Minibinder variants against sporulation protein YabP

The starting design is a 94-residue minibinder that lays two helices against strands and adjoining loops of the sporulation protein YabP from Oscillospiraceae.

Target sequence: MSEALMHDIVIENRKRLSATGIQNVDSYEDDCIVAQSECGEIVIKGHELKISRLSVETGDMTVDGNIDSVSYNAPKVSGSFFSRVFK

Starting design: SMSLKYFFNLIAAKIIEKGDEQESPERQKLYLDWFKMFRRVVKEAGYDKNRQVDEKESREILEELIEMIEEKYSELDLGELKRLLREIVDEINQ

Here is the predicted structure of the unmutated complex.
């Protein structure tokens, strides 16, 4: 029950990525999908990527294609992240 | 009421969902192009994303966005995109 508000990723055979806790999709290219999640920004890189399911209401997303990498960037807070990094 | 950030994200996601339902790759690509156009225009419009809006305001903002899309992409036939966006906002406000 409470885990429905969290973010999980499952990658199957590097051909399908299923995620929960997705808030939106910022960018959608065939080699790069950028989305926001409860755990930060997700960058999915690959080839022939297609979003085959997306519900902002439930937070579910499925990406099919050839998945090369998945990376996270920390949630951006206006100004404070850069200040901490440089100090 | 809802924030503009949520409103725009919901529209963008609906464009992707409806694009996935299209039967041809050419139609799916068209919806992806529409998604990109929508994201670009919203970014350039510069709305306060934290602003709260009701149904009437959301429809007014949609019409403002449609005017901006028409101005920026005046060489394209946008009739279907405009109908799609209005349909999506009708669904959001049900």
């Amino acid at each position: 029950m409470s885990e429905a508000l969290m973010h999980d990723i499952v990658i199957e055979n590097r051909k399908r990525l299923s995620a929960t806790g997705i808030q939106n999709v910022d960018s959608y290219e065939d080699d790069c999908i950028v989305a926001q999640s409860e755990c930060g920004e997700i960058v999915i890189k690959g080839h022939e990527l297609k979003i085959s399911r997306l519900s902002v209401e439930t937070g579910d997303m499925t990406v099919d294609g050839n998945i090369d990498s998945v990376s996270y960037n920390a949630p951006k807070v206006s100004g404070s992240f850069f200040s901490r990094v440089f100090k | 009421s809802m924030s503009l950030k949520y409103f725009f994200n919901l529209i963008a996601a609906k464009i992707i969902e409806k694009g996935d339902e299209q039967e041809s790759p050419e139609r799916q690509k068209l919806y992806l192009d529409w998604f990109k156009m929508f994201r670009r225009v919203v970014k350039e419009a510069g709305y306060d994303k934290n602003r709260q809006v009701d149904e009437k305001e959301s429809r007014e903002i949609l019409e403002e966005l449609i005017e901006m899309i028409e101005e920026k992409y005046s060489e394209l036939d946008l009739g279907e995109l405009k109908r799609l966006l209005r349909e999506i906002v009708d669904e959001i406000n049900q």

On helix 1, binder Y6, L10, A13 and I16 cover a largely hydrophobic patch that includes target I51, L54 and V56. Binder N9 hydrogen-bonds to target N24, and binder D20 pairs with target K50. On helix 2, L32 and F35 lean on target Y28, K36 pairs with target E29, and R39 reaches the target backbone. All structures are predicted, and each effect comes from comparing modelled interfaces rather than from measurement.

1. F35→E, in helix 2, is expected to hurt badly. The phenylalanine rests against target V25 and Y28, whereas the mutant has no reliable placement on the target. A charged carboxylate is probably a poor substitute for a ring on this nonpolar surface.

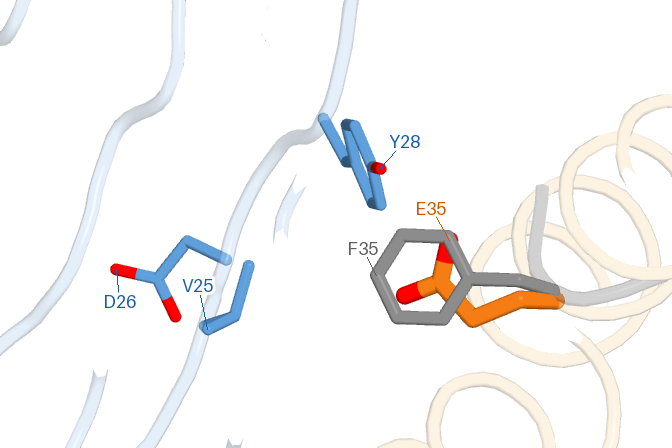
F35→E laid onto the earlier design's pose, with the old side chain gray, the new one orange, and target V25, D26 and Y28 blue. Dashes in these pictures mark polar contacts in a single prediction; a bond that most other predictions lack is treated as absent in the text.

2. A13→V, in helix 1, is expected to hurt severely. Alanine sits against target L54 and V56, and with valine the docking becomes uncertain. Valine branches right beside the backbone, which may strain the helix or fit awkwardly here.

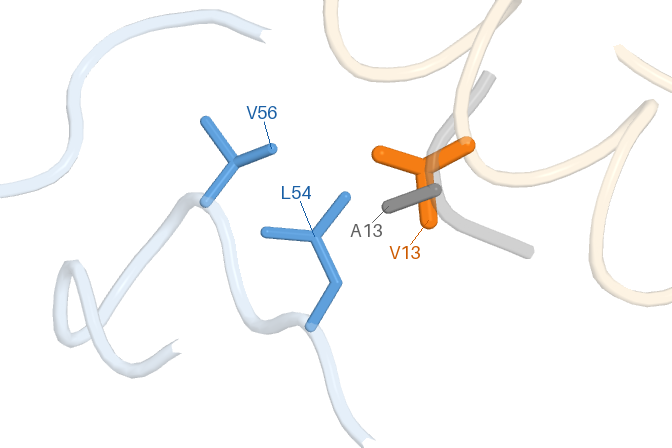
A13→V with target L54 and V56.

3. L32→R, in helix 2, is expected to help greatly, and this mutant becomes the baseline. Arginine keeps leucine's contact with target Y28 and adds a salt bridge to target D30, while binder F35 picks up target S27. A long stem with a positive tip plausibly suits an aromatic ring bordered by acids.

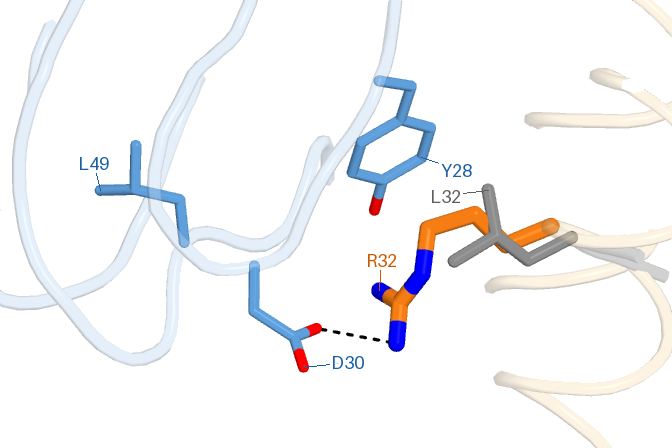
L32→R with target Y28, D30 and L49.

4. D20→N, in helix 1, is expected to help and is carried forward. The salt bridge to target K50 gives way to hydrogen bonds with the backbone of target I51 and S52. Unlike aspartate, an amide can donate hydrogen bonds, which may outweigh the packing that binder I16 and F35 lose.

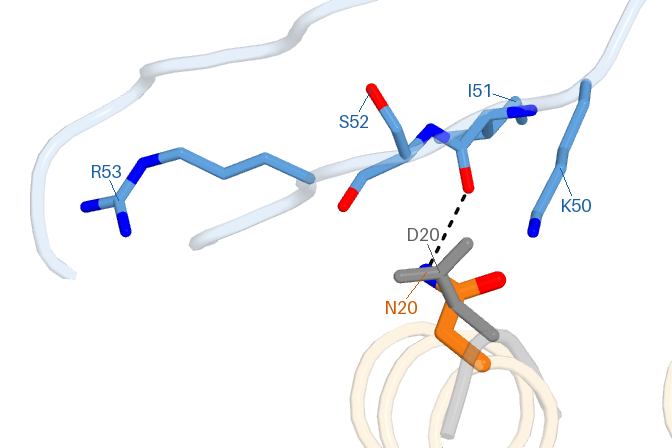
D20→N beside target K50, I51, S52 and R53.

5. R39→I, in helix 2, is expected to hurt, so arginine stays. Its hydrogen bond to the backbone of target V25 is replaced by only a glancing contact with target V25 and D26. Binder N20 also loses its bond to target I51, and binder R32 its bridge to target D30, suggesting a wider disturbance.

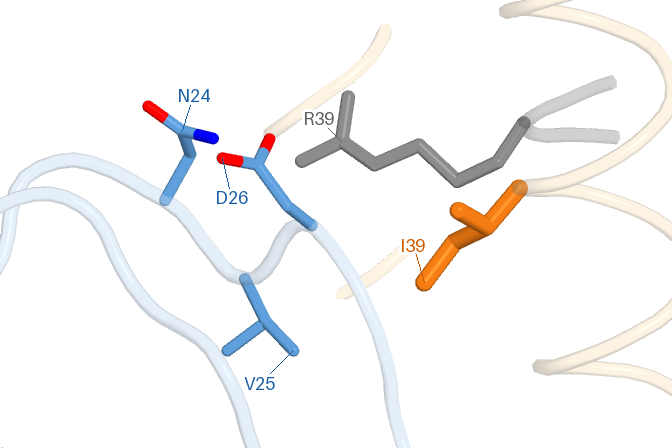
R39→I with target N24, V25 and D26.

6. The helix 1 change I16→F is expected to hurt a great deal. Isoleucine nestles against target Y28 and I51, but the mutant cannot be positioned with confidence. The rigid ring may be the wrong shape for this space.

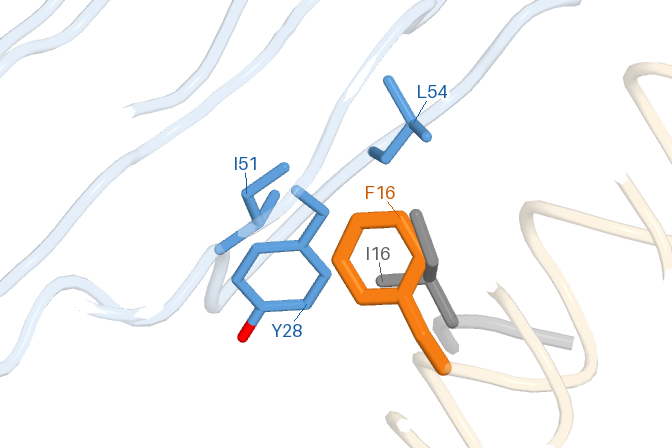
I16→F with target Y28, I51 and L54.

7. R32→V is expected to make little difference, and the baseline keeps arginine. Valine still touches target Y28 but cannot pair with target D30. That bridge therefore seems dispensable, and the contacts do not explain why leucine fares so poorly here.

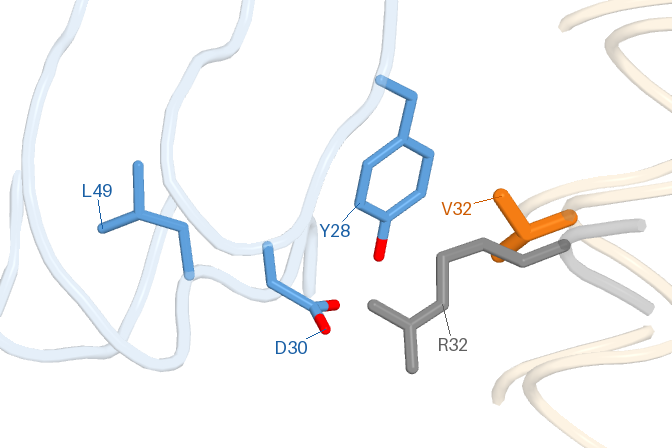
R32→V beside target Y28, D30 and L49.

8. I16→E is expected to hurt sharply. In place of the packing against target Y28 and I51, the prediction offers no dependable arrangement. Burying a charge is probably costly, and together with the phenylalanine mutant this suggests that both shape and hydrophobicity matter.

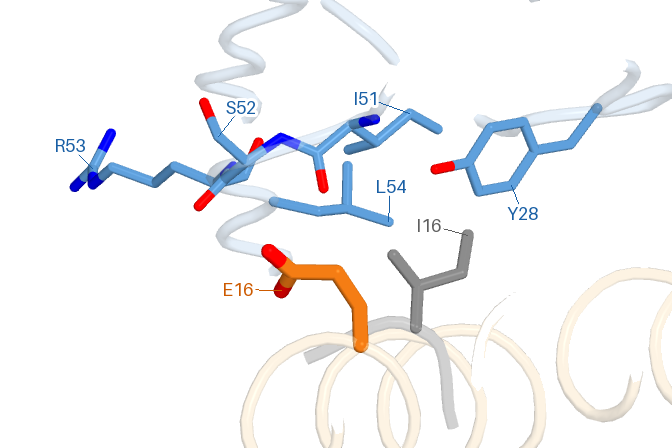
I16→E with target Y28, I51, S52, R53 and L54.

9. K36→N, in helix 2, is expected to help and joins the baseline. Lysine forms a salt bridge with target E29, whereas asparagine hydrogen-bonds to both that residue and the backbone of target Y28. The short amide may hold the strand more precisely. Helix 1 contacts shift too: binder N9 gains a bond to the backbone of target Q23, and binder N20 loses its bond to target S52.

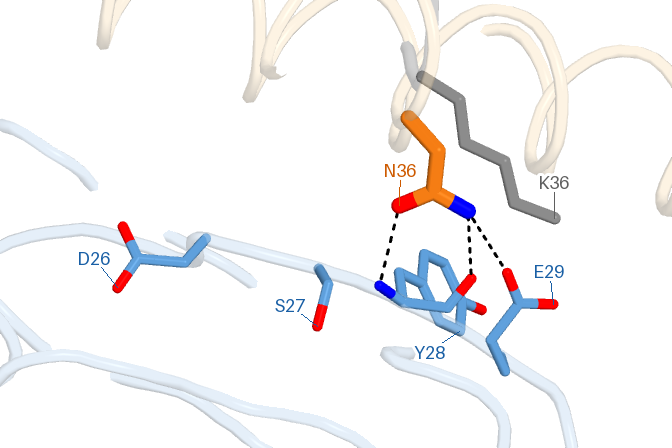
K36→N with target D26, S27, Y28 and E29.

10. With Q28→E, in helix 2, the expected effect is neutral, and the change is not kept. Glutamine only grazes target K50 in the baseline, while glutamate forms a salt bridge with it. Competition from water may cancel the benefit.

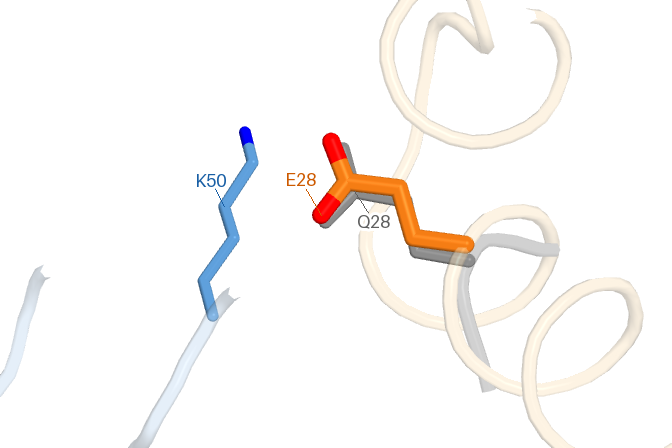
Q28→E beside target K50.

11. A13→L is expected to leave things much as they are, so alanine remains. Leucine keeps the contact with target L54 and extends to target V56, while binder Y6 gains a hydrogen bond to target E57. Since a larger residue fits, valine's problem is more likely branching than size.

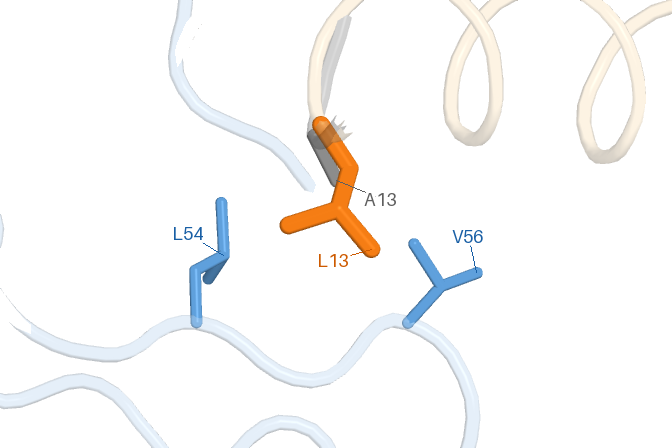
A13→L with target L54 and V56.

12. N20→E is expected to hurt heavily. Asparagine lies against target K50 and bonds to the backbone of target I51, but glutamate merely brushes target I51 and S52. It is longer and has no side-chain donor, which probably makes it a poor partner for this backbone.

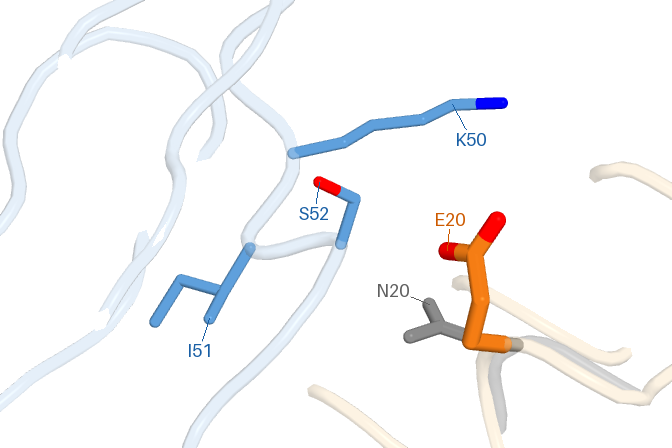
N20→E beside target K50, I51 and S52.

13. R39→I, now on a baseline carrying N36, is expected to help and is adopted. The bond to the backbone of target V25 again goes, but isoleucine settles against target D26, and binder K43 forms a salt bridge with that aspartate. Only binder position 36 differs from mutant 5, so its backbone bond may make the arginine's unnecessary.

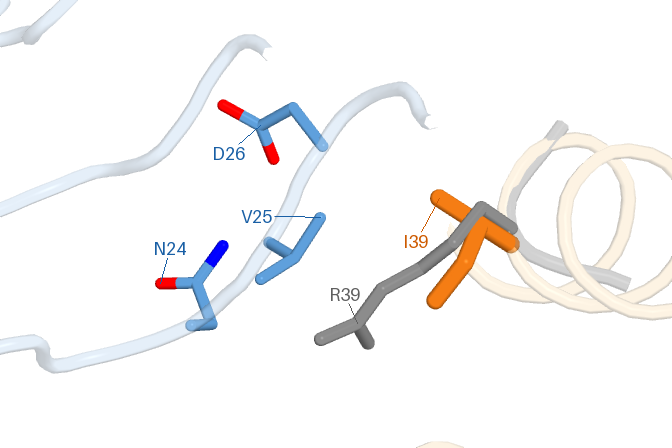
R39→I beside target N24, V25 and D26.

14. R51→Q, in a binder loop, is expected to have no appreciable effect and is left out. Neither side chain makes lasting contact with the target, which fits the result.

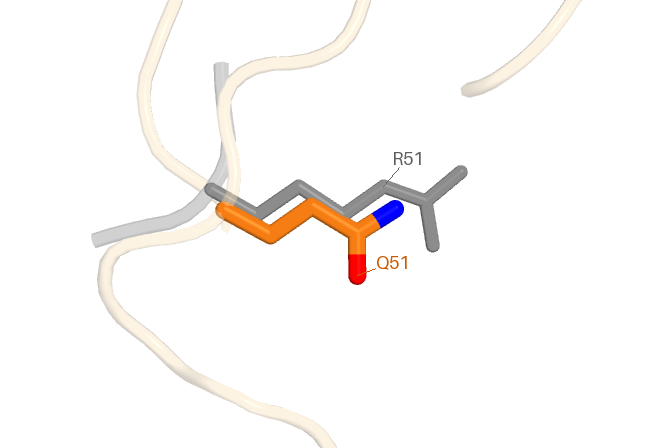
R51→Q, with no target residue near enough to draw.

15. In helix 1, N9→I is expected to hurt, and asparagine is retained. Both residues touch target V56, but isoleucine cannot hydrogen-bond to the backbone of target Q23. That lost bond is the likely cost.

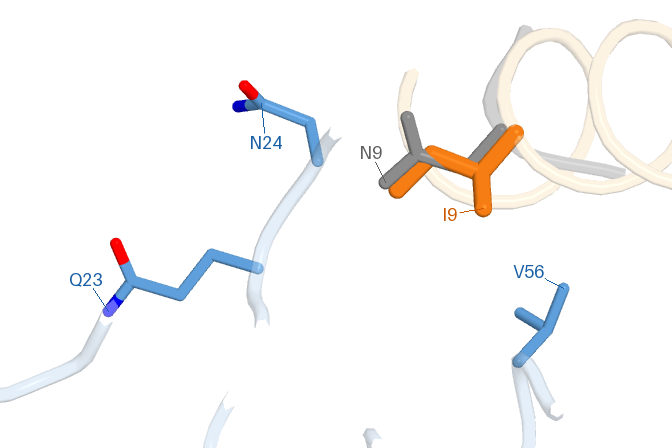
N9→I with target Q23, N24 and V56.

16. R32→S is expected to hurt, leaving the baseline unchanged. Arginine now lies along target Y28 and E29, whereas serine reaches only the tyrosine. A new salt bridge from binder K29 to target E29 does not make up the difference, perhaps because serine offers so little surface for packing.

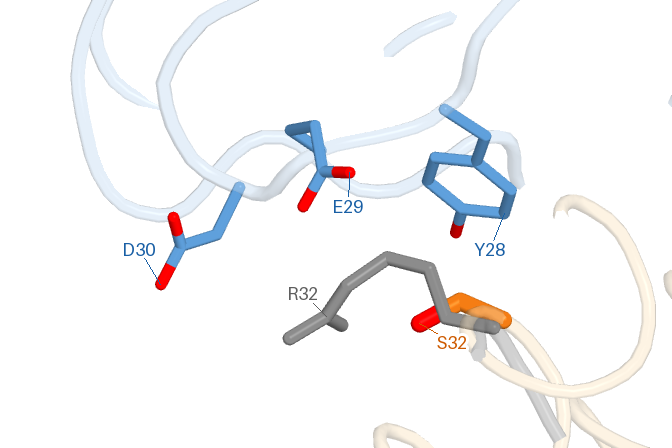
R32→S beside target Y28, E29 and D30.

The best design is mutant 13, which carries L32→R, D20→N, K36→N and R39→I. Its interface is modelled with confidence and is predicted to be far better than that of the starting design.

Final sequence: SMSLKYFFNLIAAKIIEKGNEQESPERQKLYRDWFNMFIRVVKEAGYDKNRQVDEKESREILEELIEMIEEKYSELDLGELKRLLREIVDEINQ

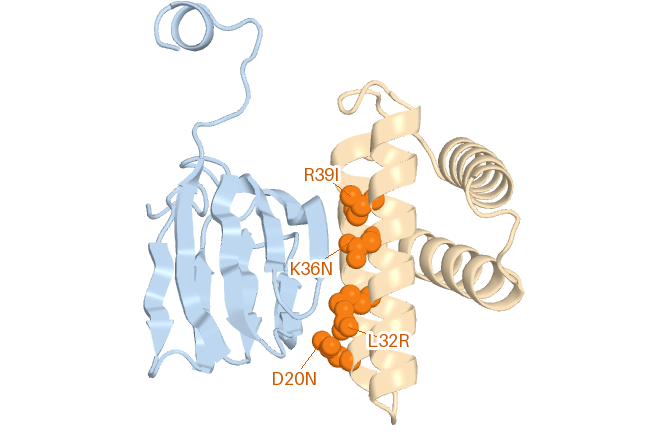
The final complex, with the target pale blue, the binder pale orange, and side chains that differ from the start as orange spheres.

The predictions favor a hydrophobic center flanked by short amides that bond to the target backbone. Binder I16 and F35 supply an aliphatic side chain and an aromatic ring against target V25, Y28 and I51, while binder Y6, L10 and A13 cover target L54 and V56. Asparagines at binder positions 9, 20 and 36 engage the backbone of target Q23, I51 and Y28, respectively.

Near the target's acidic residues, the predictions favor arginine at binder position 32, with valine comparable where tried and leucine and serine poorer. Isoleucine is preferred at position 39 only once binder N36 is present, and binder K43 then pairs with target D26. They disfavor glutamate at binder positions 16, 20 and 35, phenylalanine at 16, isoleucine at 9, and valine at 13, although leucine is tolerated there. An added salt bridge alone is not a reliable sign of better predicted binding.